The target was a Knr4/Smi1-like domain-containing protein from Gammaproteobacteria.

Its sequence: MRQLRRPHNRLRVMTKAMHQIESILAKNEKYRLDEPIPPESEMDQVELALKAELKGWYRDFVRLGGLNDLRFSAEILAPQELLENQIYVKSRAYIAFASNGCGDLFCWSVGESPEIFLWDHETNRFTEDAPDFISWLERNRF

The starting design, a 64-residue minibinder: MIVFEYGHRVLPFEHVSATARRLPDGRPDQPYRFTLSFPDGERFQISERKFRAVLASWEREQAR

The predicted pose of the binder on its target:
């Protein structure tokens, strides 16, 4: 039964990312809202509207209740907010997923690259900000 | 300045202050700055969405 055996590397990457995110969130459990977690169908709708796949780590962060965590210095956007903020990023190569509260947006690149970019709202330029989401997330938490 | 203080009872002894401060000469679409302050002295800016979610969470606790 080939369909019952997923590629080993895909399964390990997904499991490792969830463990890393869960570990980071566990450090801030006492400052967490009790809001509903957005359902998978809402993320599927956003993915269709963006015409780009959401990163697996974004879905994992949402699934683990990360949007309810209060102890991050940059605010990760809820699924509908991805759509709302995409109009400011004038590129089809990047999807905005977080805000620094000063007008700039953190973005992932469309495709398989793991890097996190900062979109500067004054210059409309993208610069690499972190090598991957876990590094970004750890730096953003306090 | 308008200040709200709310306790979150995630654990028995922890409180979070949520503050909405009117910005002098603020942008029309951002007339307030929203801030969370934690008992350990840490504080940061949050969106209006998260501020309203904090208030809603607190209101639900009071209704139980």
């Amino acid at each position: 039964m080939r369909q019952l055996r997923r590629p080993h590397n895909r399964l390990r990457v997904m499991t490792k990312a969830m463990h890393q995110i869960e570990s980071i969130l566990a450090k801030n459990e006492k400052y967490r809202l009790d809001e509903p977690i957005p359902p998978e169908s809402e993320m599927d709708q956003v993915e269709l509207a963006l015409k780009a796949e959401l990163k697996g780590w974004y879905r994992d962060f949402v699934r683990l209740g990360g949007l309810n965590d209060l102890r991050f210095s940059a605010e990760i956007l809820a699924p509908q907010e991805l759509l709302e903020n995409q109009i400011y990023v004038k590129s089809r190569a990047y999807i905005a997923f977080a805000s620094n509260g000063c007008g700039d947006l953190f973005c992932w690149s469309v495709g398989e690259s793991p890097e996190i970019f900062l979109w500067d709202h004054e210059t409309n330029r993208f610069t690499e900000d972190a090598p991957d989401f876990i590094s970004w997330l750890e730096r953003n938490r306090f | 300045m308008i200040v709200f203080e709310y306790g979150h009872r995630v654990l028995p002894f922890e409180h979070v202050s949520a503050t909405a401060r009117r910005l002098p000469d603020g942008r029309p679409d951002q007339p307030y700055r929203f801030t969370l302050s934690f008992p350990d002295g840490e504080r940061f800016q949050i969106s209006e969405r998260k501020f309203r979610a904090v208030l809603a969470s607190w209101e639900r606790e009071q209704a139980r």

All structures and binding effects here came from computation, and none was measured.

The first round tried F38R on the binder's third strand, where the phenylalanine lay against Y31, L70, R71 and F142 of the target. When this replacement was made, predicted binding went down. The variant could not be placed reliably on the target, but a charged arginine was probably a poor substitute for a ring among largely nonpolar neighbours. The starting design remained the current lead.

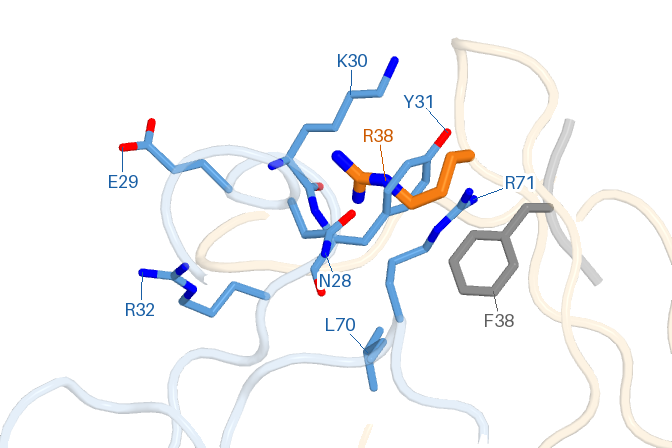
F38R is shown with the old side chain in gray, the new one in orange, and target residues including Y31, L70 and R71 in blue. Only one of the repeated predictions is pictured each time, with dashes for its possible hydrogen bonds; the text counts only contacts that most of the models share.

Next came R64H, at the very end of the binder, where the arginine had no lasting contact with the target. Under R64H, the computed affinity hardly moved. The histidine found no partner either, as might be expected of a tail outside the interface, and the replacement was not kept.

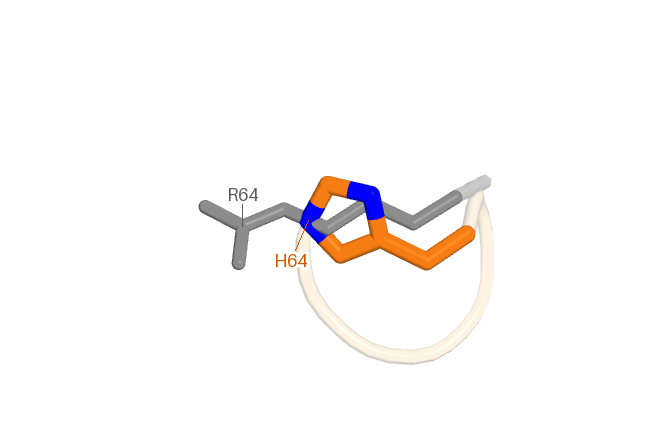
R64H is shown, with no target residue near enough to draw.

The third round paired V10A, on the binder's first strand, with V16F, on its second. V10 had no regular partner, while V16 touched the target's Y31. Together, the changes increased the binder's predicted affinity. A10 stayed out of contact, and F16 reached both Y31 and L70 of the target, although the binder's A53 eased away from target E35. The larger ring plausibly filled nonpolar space that valine could not, but neither replacement was tested alone. Both were carried forward in the current lead.

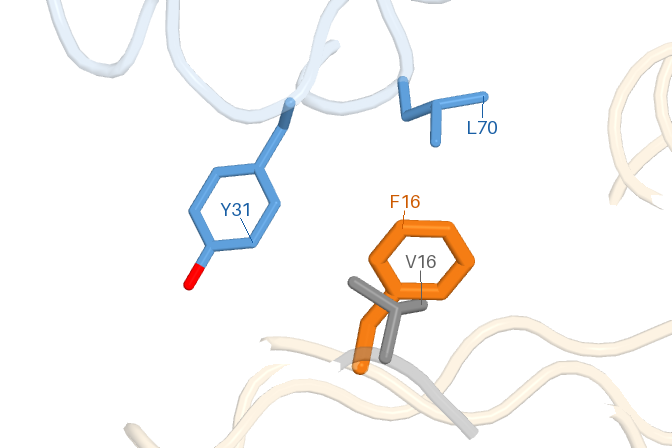
V16F is shown beside target residues Y31 and L70.

Another pair followed, E42A on the fourth strand and A53V in the helix. E42 rested against the target's R71 and F142, and A53 only grazed its L33 and E35. With both replacements made, modelled binding went down. The binder shifted, with A42 meeting target Y31, V53 meeting target L33, and the binder's D25 coming near the similarly charged target E122. Its F16, L36 and F38 all lost hold of target L70. That loss of nonpolar packing may have been the cost, though it could not be assigned to either replacement.

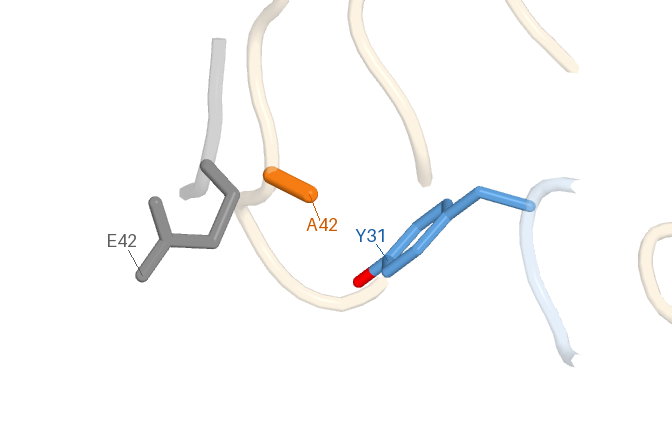
E42A is shown with target residue Y31.

Round five made L36V on the third strand, where the leucine touched the target's L70. Under L36V, predicted affinity moved sharply downward, and no dependable bound arrangement emerged. Valine is also nonpolar but is shorter and branches closer to the backbone, so the position seemed to need leucine's reach or shape.

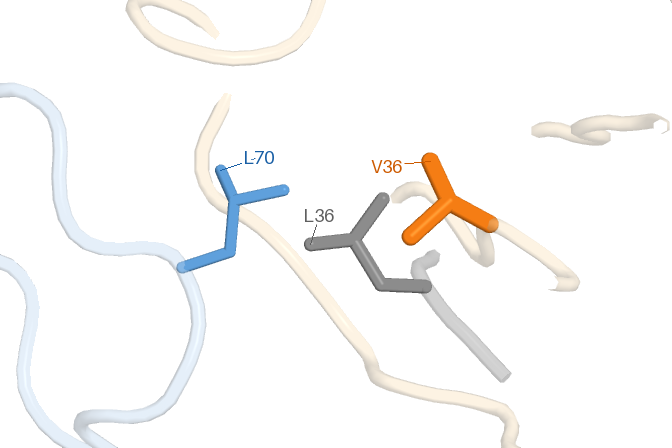
L36V is shown with target residue L70.

Round six tried E42Y, replacing the glutamate that lay against target R71 and F142. Within the binder, this change decreased the expected affinity. The tyrosine settled against target Y31 instead, and the binder's A53 regained target E35. The new aromatic contact apparently did not make up for leaving the original partners.

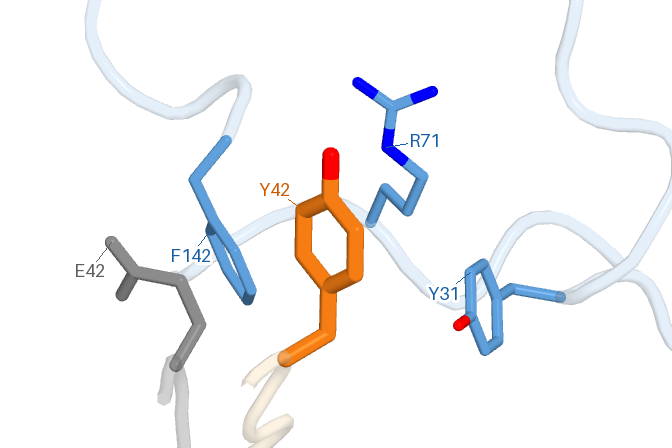
E42Y is shown among target residues Y31, R71 and F142.

Then came K50Y in the binder's helix. The lysine hydrogen-bonded to the target backbone at L67 and D69 and lay along its L70 and E75. When tyrosine was put there, predicted binding fell steeply, and the complex could not be modelled with confidence. A rigid ring probably could not follow the path of a slender, flexible lysine or offer its positive charge to this acidic patch.

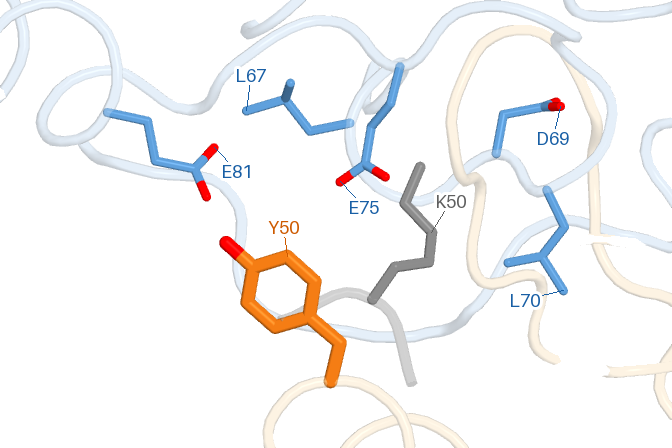
K50Y is shown with target residues L67, D69, L70, E75 and E81.

Round eight returned to the fourth-strand glutamate beside target R71 and F142, with E42I. Under this replacement, computed affinity stayed about level. Isoleucine kept the contact with R71. Elsewhere, the binder's S57 gained target E35 while its K50 lost target D69 and L70, among other adjustments. A negative charge at position 42 thus seemed dispensable, but the current lead was unchanged.

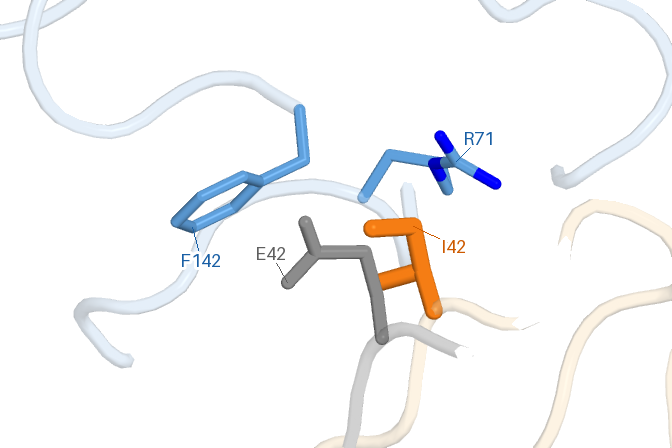
E42I is shown with target residues R71 and F142.

Round nine combined E42V with Q45P, further along the same strand. The glutamate touched target R71 and F142, and the glutamine just brushed target G101. These changes did not appreciably alter the binder's predicted affinity. Valine held both of the glutamate's partners, and proline had no stable contact. Like isoleucine, valine suits a strand and may have supplied similar packing, although offsetting effects within the pair could not be excluded. Neither was kept.

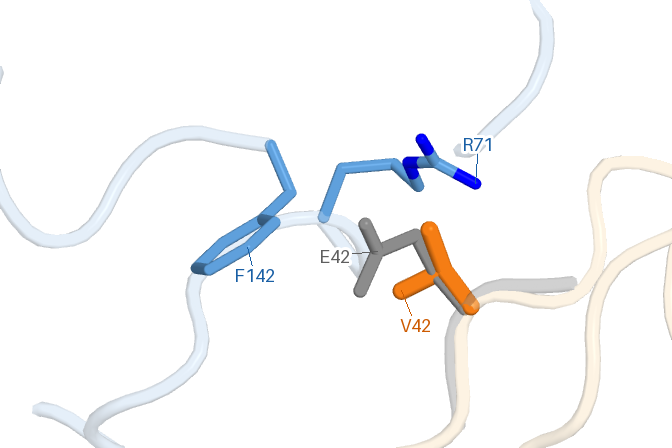
E42V is shown with target residues R71 and F142.

The tenth round made I46R in the loop before the binder's helix, where isoleucine scarcely reached target E75. With arginine there, modelled binding stayed roughly where it was. The new residue hydrogen-bonded to the target backbone at F72 and S73 and leaned on E75. Meanwhile, the binder's R49 exchanged its salt bridge to target E75 for one to E84, and its L36 lost target L70. Gains and losses appeared to cancel, and the current lead stood.

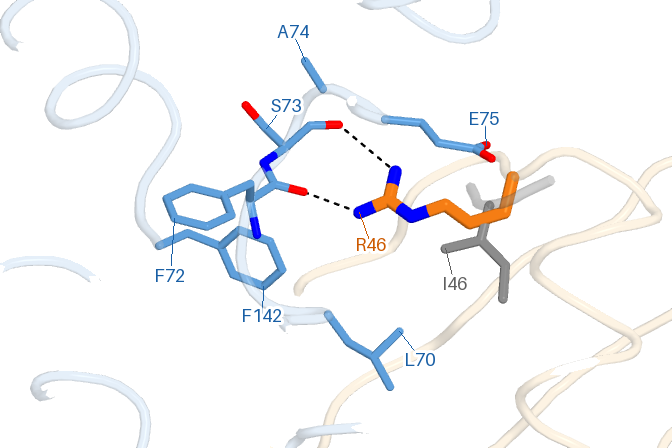
I46R is shown with target residues including F72, S73 and E75.

Round eleven tried E42Q, swapping the acid next to target R71 and F142 for an amide of similar size. Under E42Q, predicted affinity moved downward. Glutamine retained F142 but lost R71. This suggested a pattern at binder position 42: the isoleucine and valine variants kept R71 and held level, whereas the alanine, tyrosine and glutamine variants lost it and fared worse.

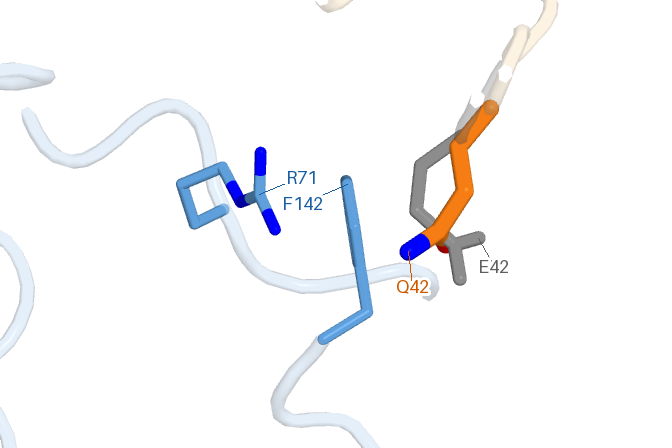
E42Q is shown with target residues R71 and F142.

R60N came next, late in the binder's helix, where arginine formed a salt bridge with target E35 and a hydrogen bond to the backbone of target D34. The change decreased the binder's computed affinity. Asparagine made no lasting contact, presumably because it lacked both the length and the charge to engage this acidic loop.

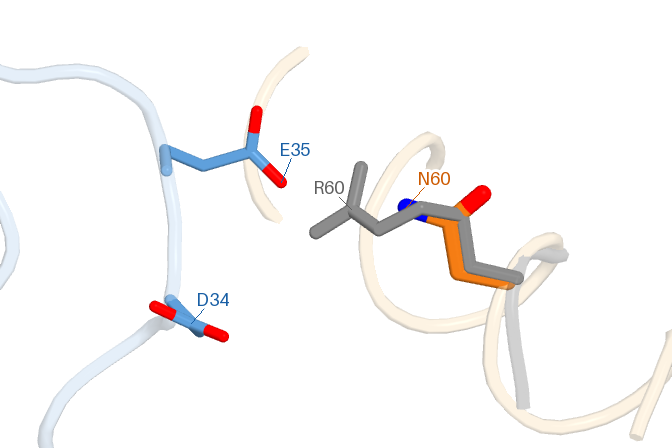
R60N is shown with target residues D34 and E35.

Round thirteen revisited the third-strand leucine that touched target L70, with L36F. When this replacement was made, predicted binding went far down, leaving no trustworthy structure to inspect. Since smaller valine and larger phenylalanine had both fared badly, the likely requirement was a close fit to leucine's shape, beyond simply being nonpolar.

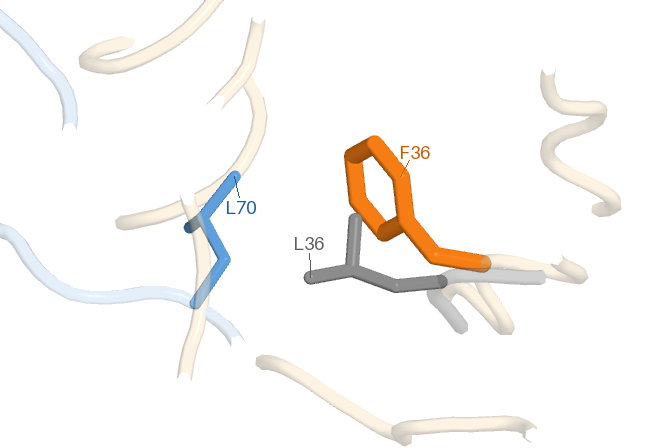
L36F is shown with target residue L70.

Round fourteen joined F44D, on the fourth strand, with R60Q in the helix. F44 sat against target R71, S73 and F142, while R60 held target D34 and E35. Under the pair, expected affinity dropped sharply, and the binder had no convincing placement. Exchanging a ring for a small acid probably removed packing, and glutamine could not form arginine's salt bridge. R60N had already been costly alone, so the blame could not be laid wholly on F44D.

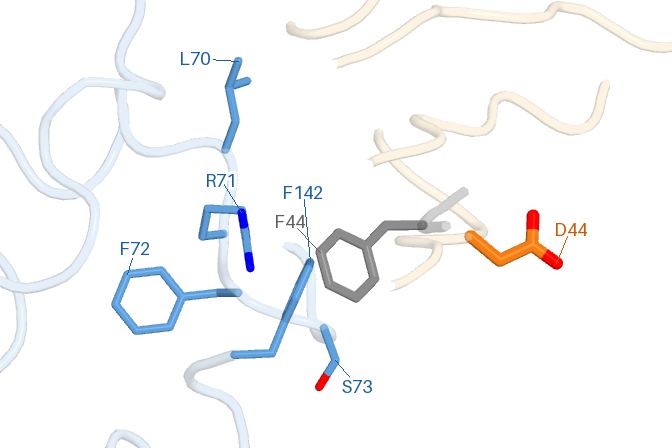
F44D is shown with target residues including R71, S73 and F142.

Round fifteen made P39D in the loop after the third strand, where proline only skimmed target Y31. Within the binder, this change greatly increased the predicted affinity. Aspartate formed a salt bridge with target K30 and both hydrogen-bonded to Y31 and rested against it. The binder's F13 and S57 also reached target L33, and S57 hydrogen-bonded to target E35, though R49 and K50 in the binder's helix gave up some contacts. A short acid seemed well matched to the adjacent lysine and tyrosine, offering polar interactions that proline's ring could not. This variant became the current lead.

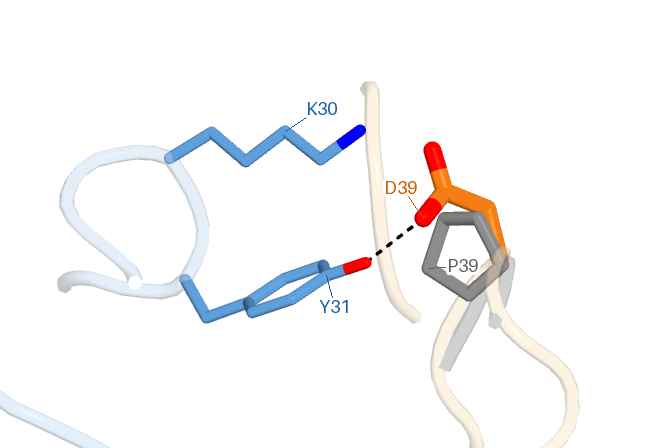
P39D is shown with target residues K30 and Y31.

R49Y followed, near the start of the binder's helix. The arginine made salt bridges with target E75 and E81 and a hydrogen bond to the backbone of target I76. With tyrosine in its place, modelled binding fell a long way. The ring merely lay against E81. The binder's K50 picked up a salt bridge to E75, but its S47 lost a backbone hydrogen bond to that same residue. A neutral ring apparently could not stand in for a positive group between two acids.

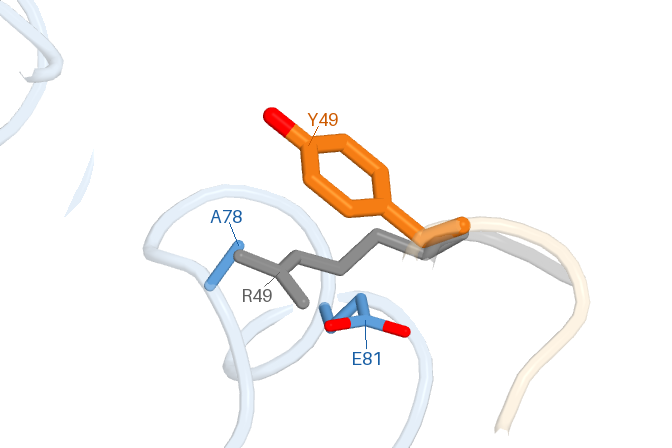
R49Y is shown with target residues A78 and E81.

Round seventeen tried A56R, at a helix position with no persistent target contact. Under A56R, computed affinity moved downward. The arginine found no partner either, and the binder's F38 lost target F142. The contacts at position 56 did not explain the result.

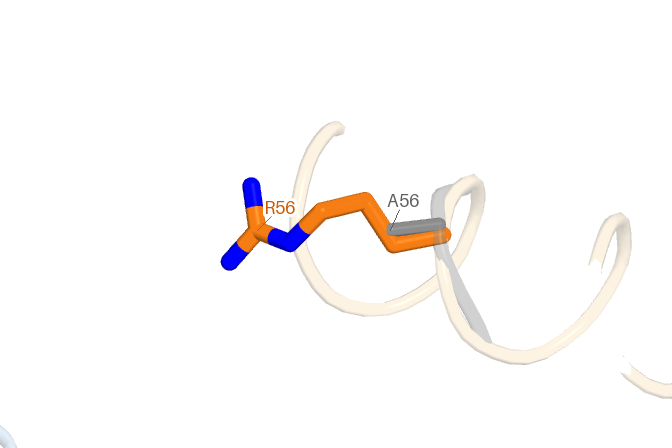
A56R is shown, with no target residue near enough to draw.

Round eighteen made D39Q, replacing the loop aspartate that engaged target K30 and Y31. This change decreased the binder's predicted affinity. Glutamine made only glancing contact with those two residues, and the binder's R49 lost its hydrogen bond to target I76. With both proline and glutamine ranking below aspartate, its charge and short reach probably mattered more than simply removing the proline.

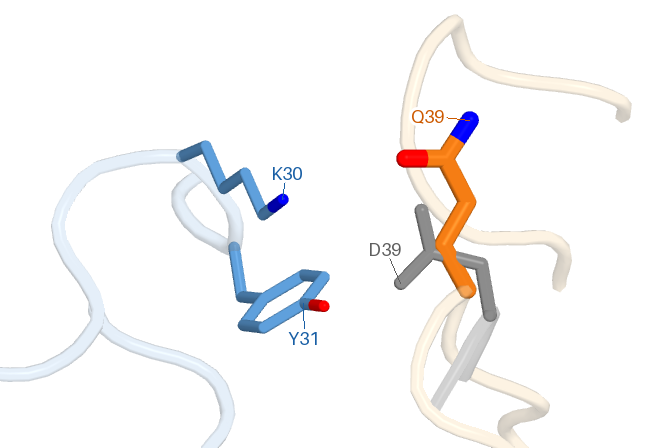
D39Q is shown with target residues K30 and Y31.

Round nineteen combined H15Y with R49Y. H15, in a binder loop, lay against target K30 and Y31, while R49 held target E75, I76 and E81. When both replacements were made, predicted binding went down steeply, and no reliable complex was obtained. R49Y alone had caused a large drop, so the effect of H15Y remained unknown.

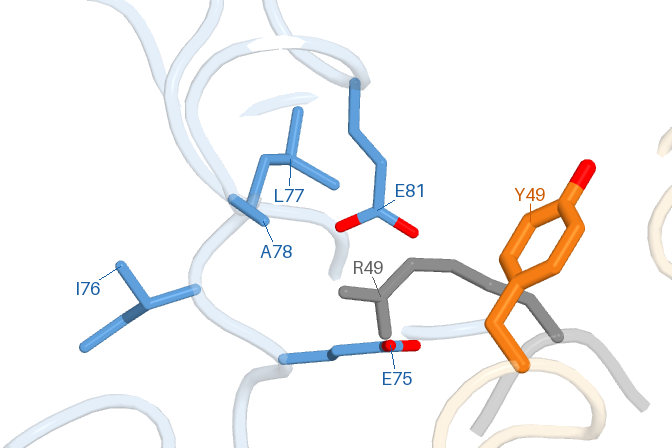
R49Y is shown with target residues E75, I76, L77, A78 and E81.

The best design overall was therefore the one from round fifteen, which carried V10A, V16F and P39D and was predicted to bind far better than the start.

Its sequence: MIVFEYGHRALPFEHFSATARRLPDGRPDQPYRFTLSFDDGERFQISERKFRAVLASWEREQAR

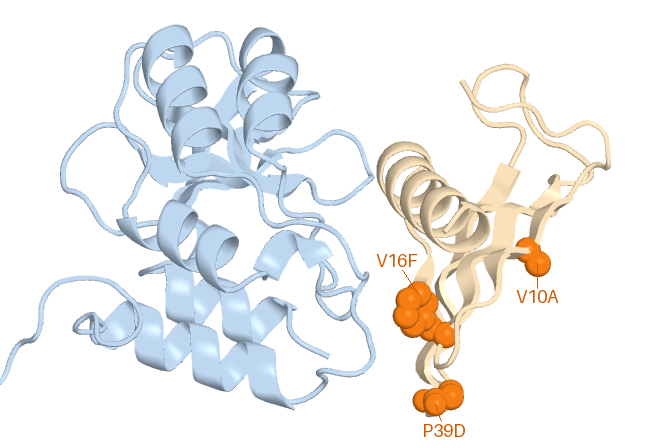
The whole final complex is shown with the target in pale blue, the binder in pale orange, and side chains that differ from the start as orange spheres.

So what did this target want from a binder? The predictions favored a nonpolar centre, with binder F16, L36, F38 and F44 covering the surface formed by target Y31, L33, L70 and F142. Leucine at 36 was strongly preferred to both valine and phenylalanine, and phenylalanine at 38 to arginine. The support for rings at 16 and 44 came only from paired replacements. At binder position 42, glutamate, isoleucine and valine all appeared acceptable, and all stayed in touch with target R71.

Around that centre, the predictions favored complementary charges: aspartate at binder position 39 for target K30 and Y31, arginine at 49 for target E75 and E81, and arginine at 60 for target E35, with lysine at 50 beside target E75. The binder's D40 also paired with target R71, and its S47 and S57 hydrogen-bonded to target E75 and E35 respectively, though these positions were never varied. The predictions argued against putting charges in place of the central rings, tyrosine at 49 or 50, or neutral amides at 39, 42 or 60. They also gave no reward for arginine at 56, which had no partner, or at 46, where new contacts came at the expense of existing ones.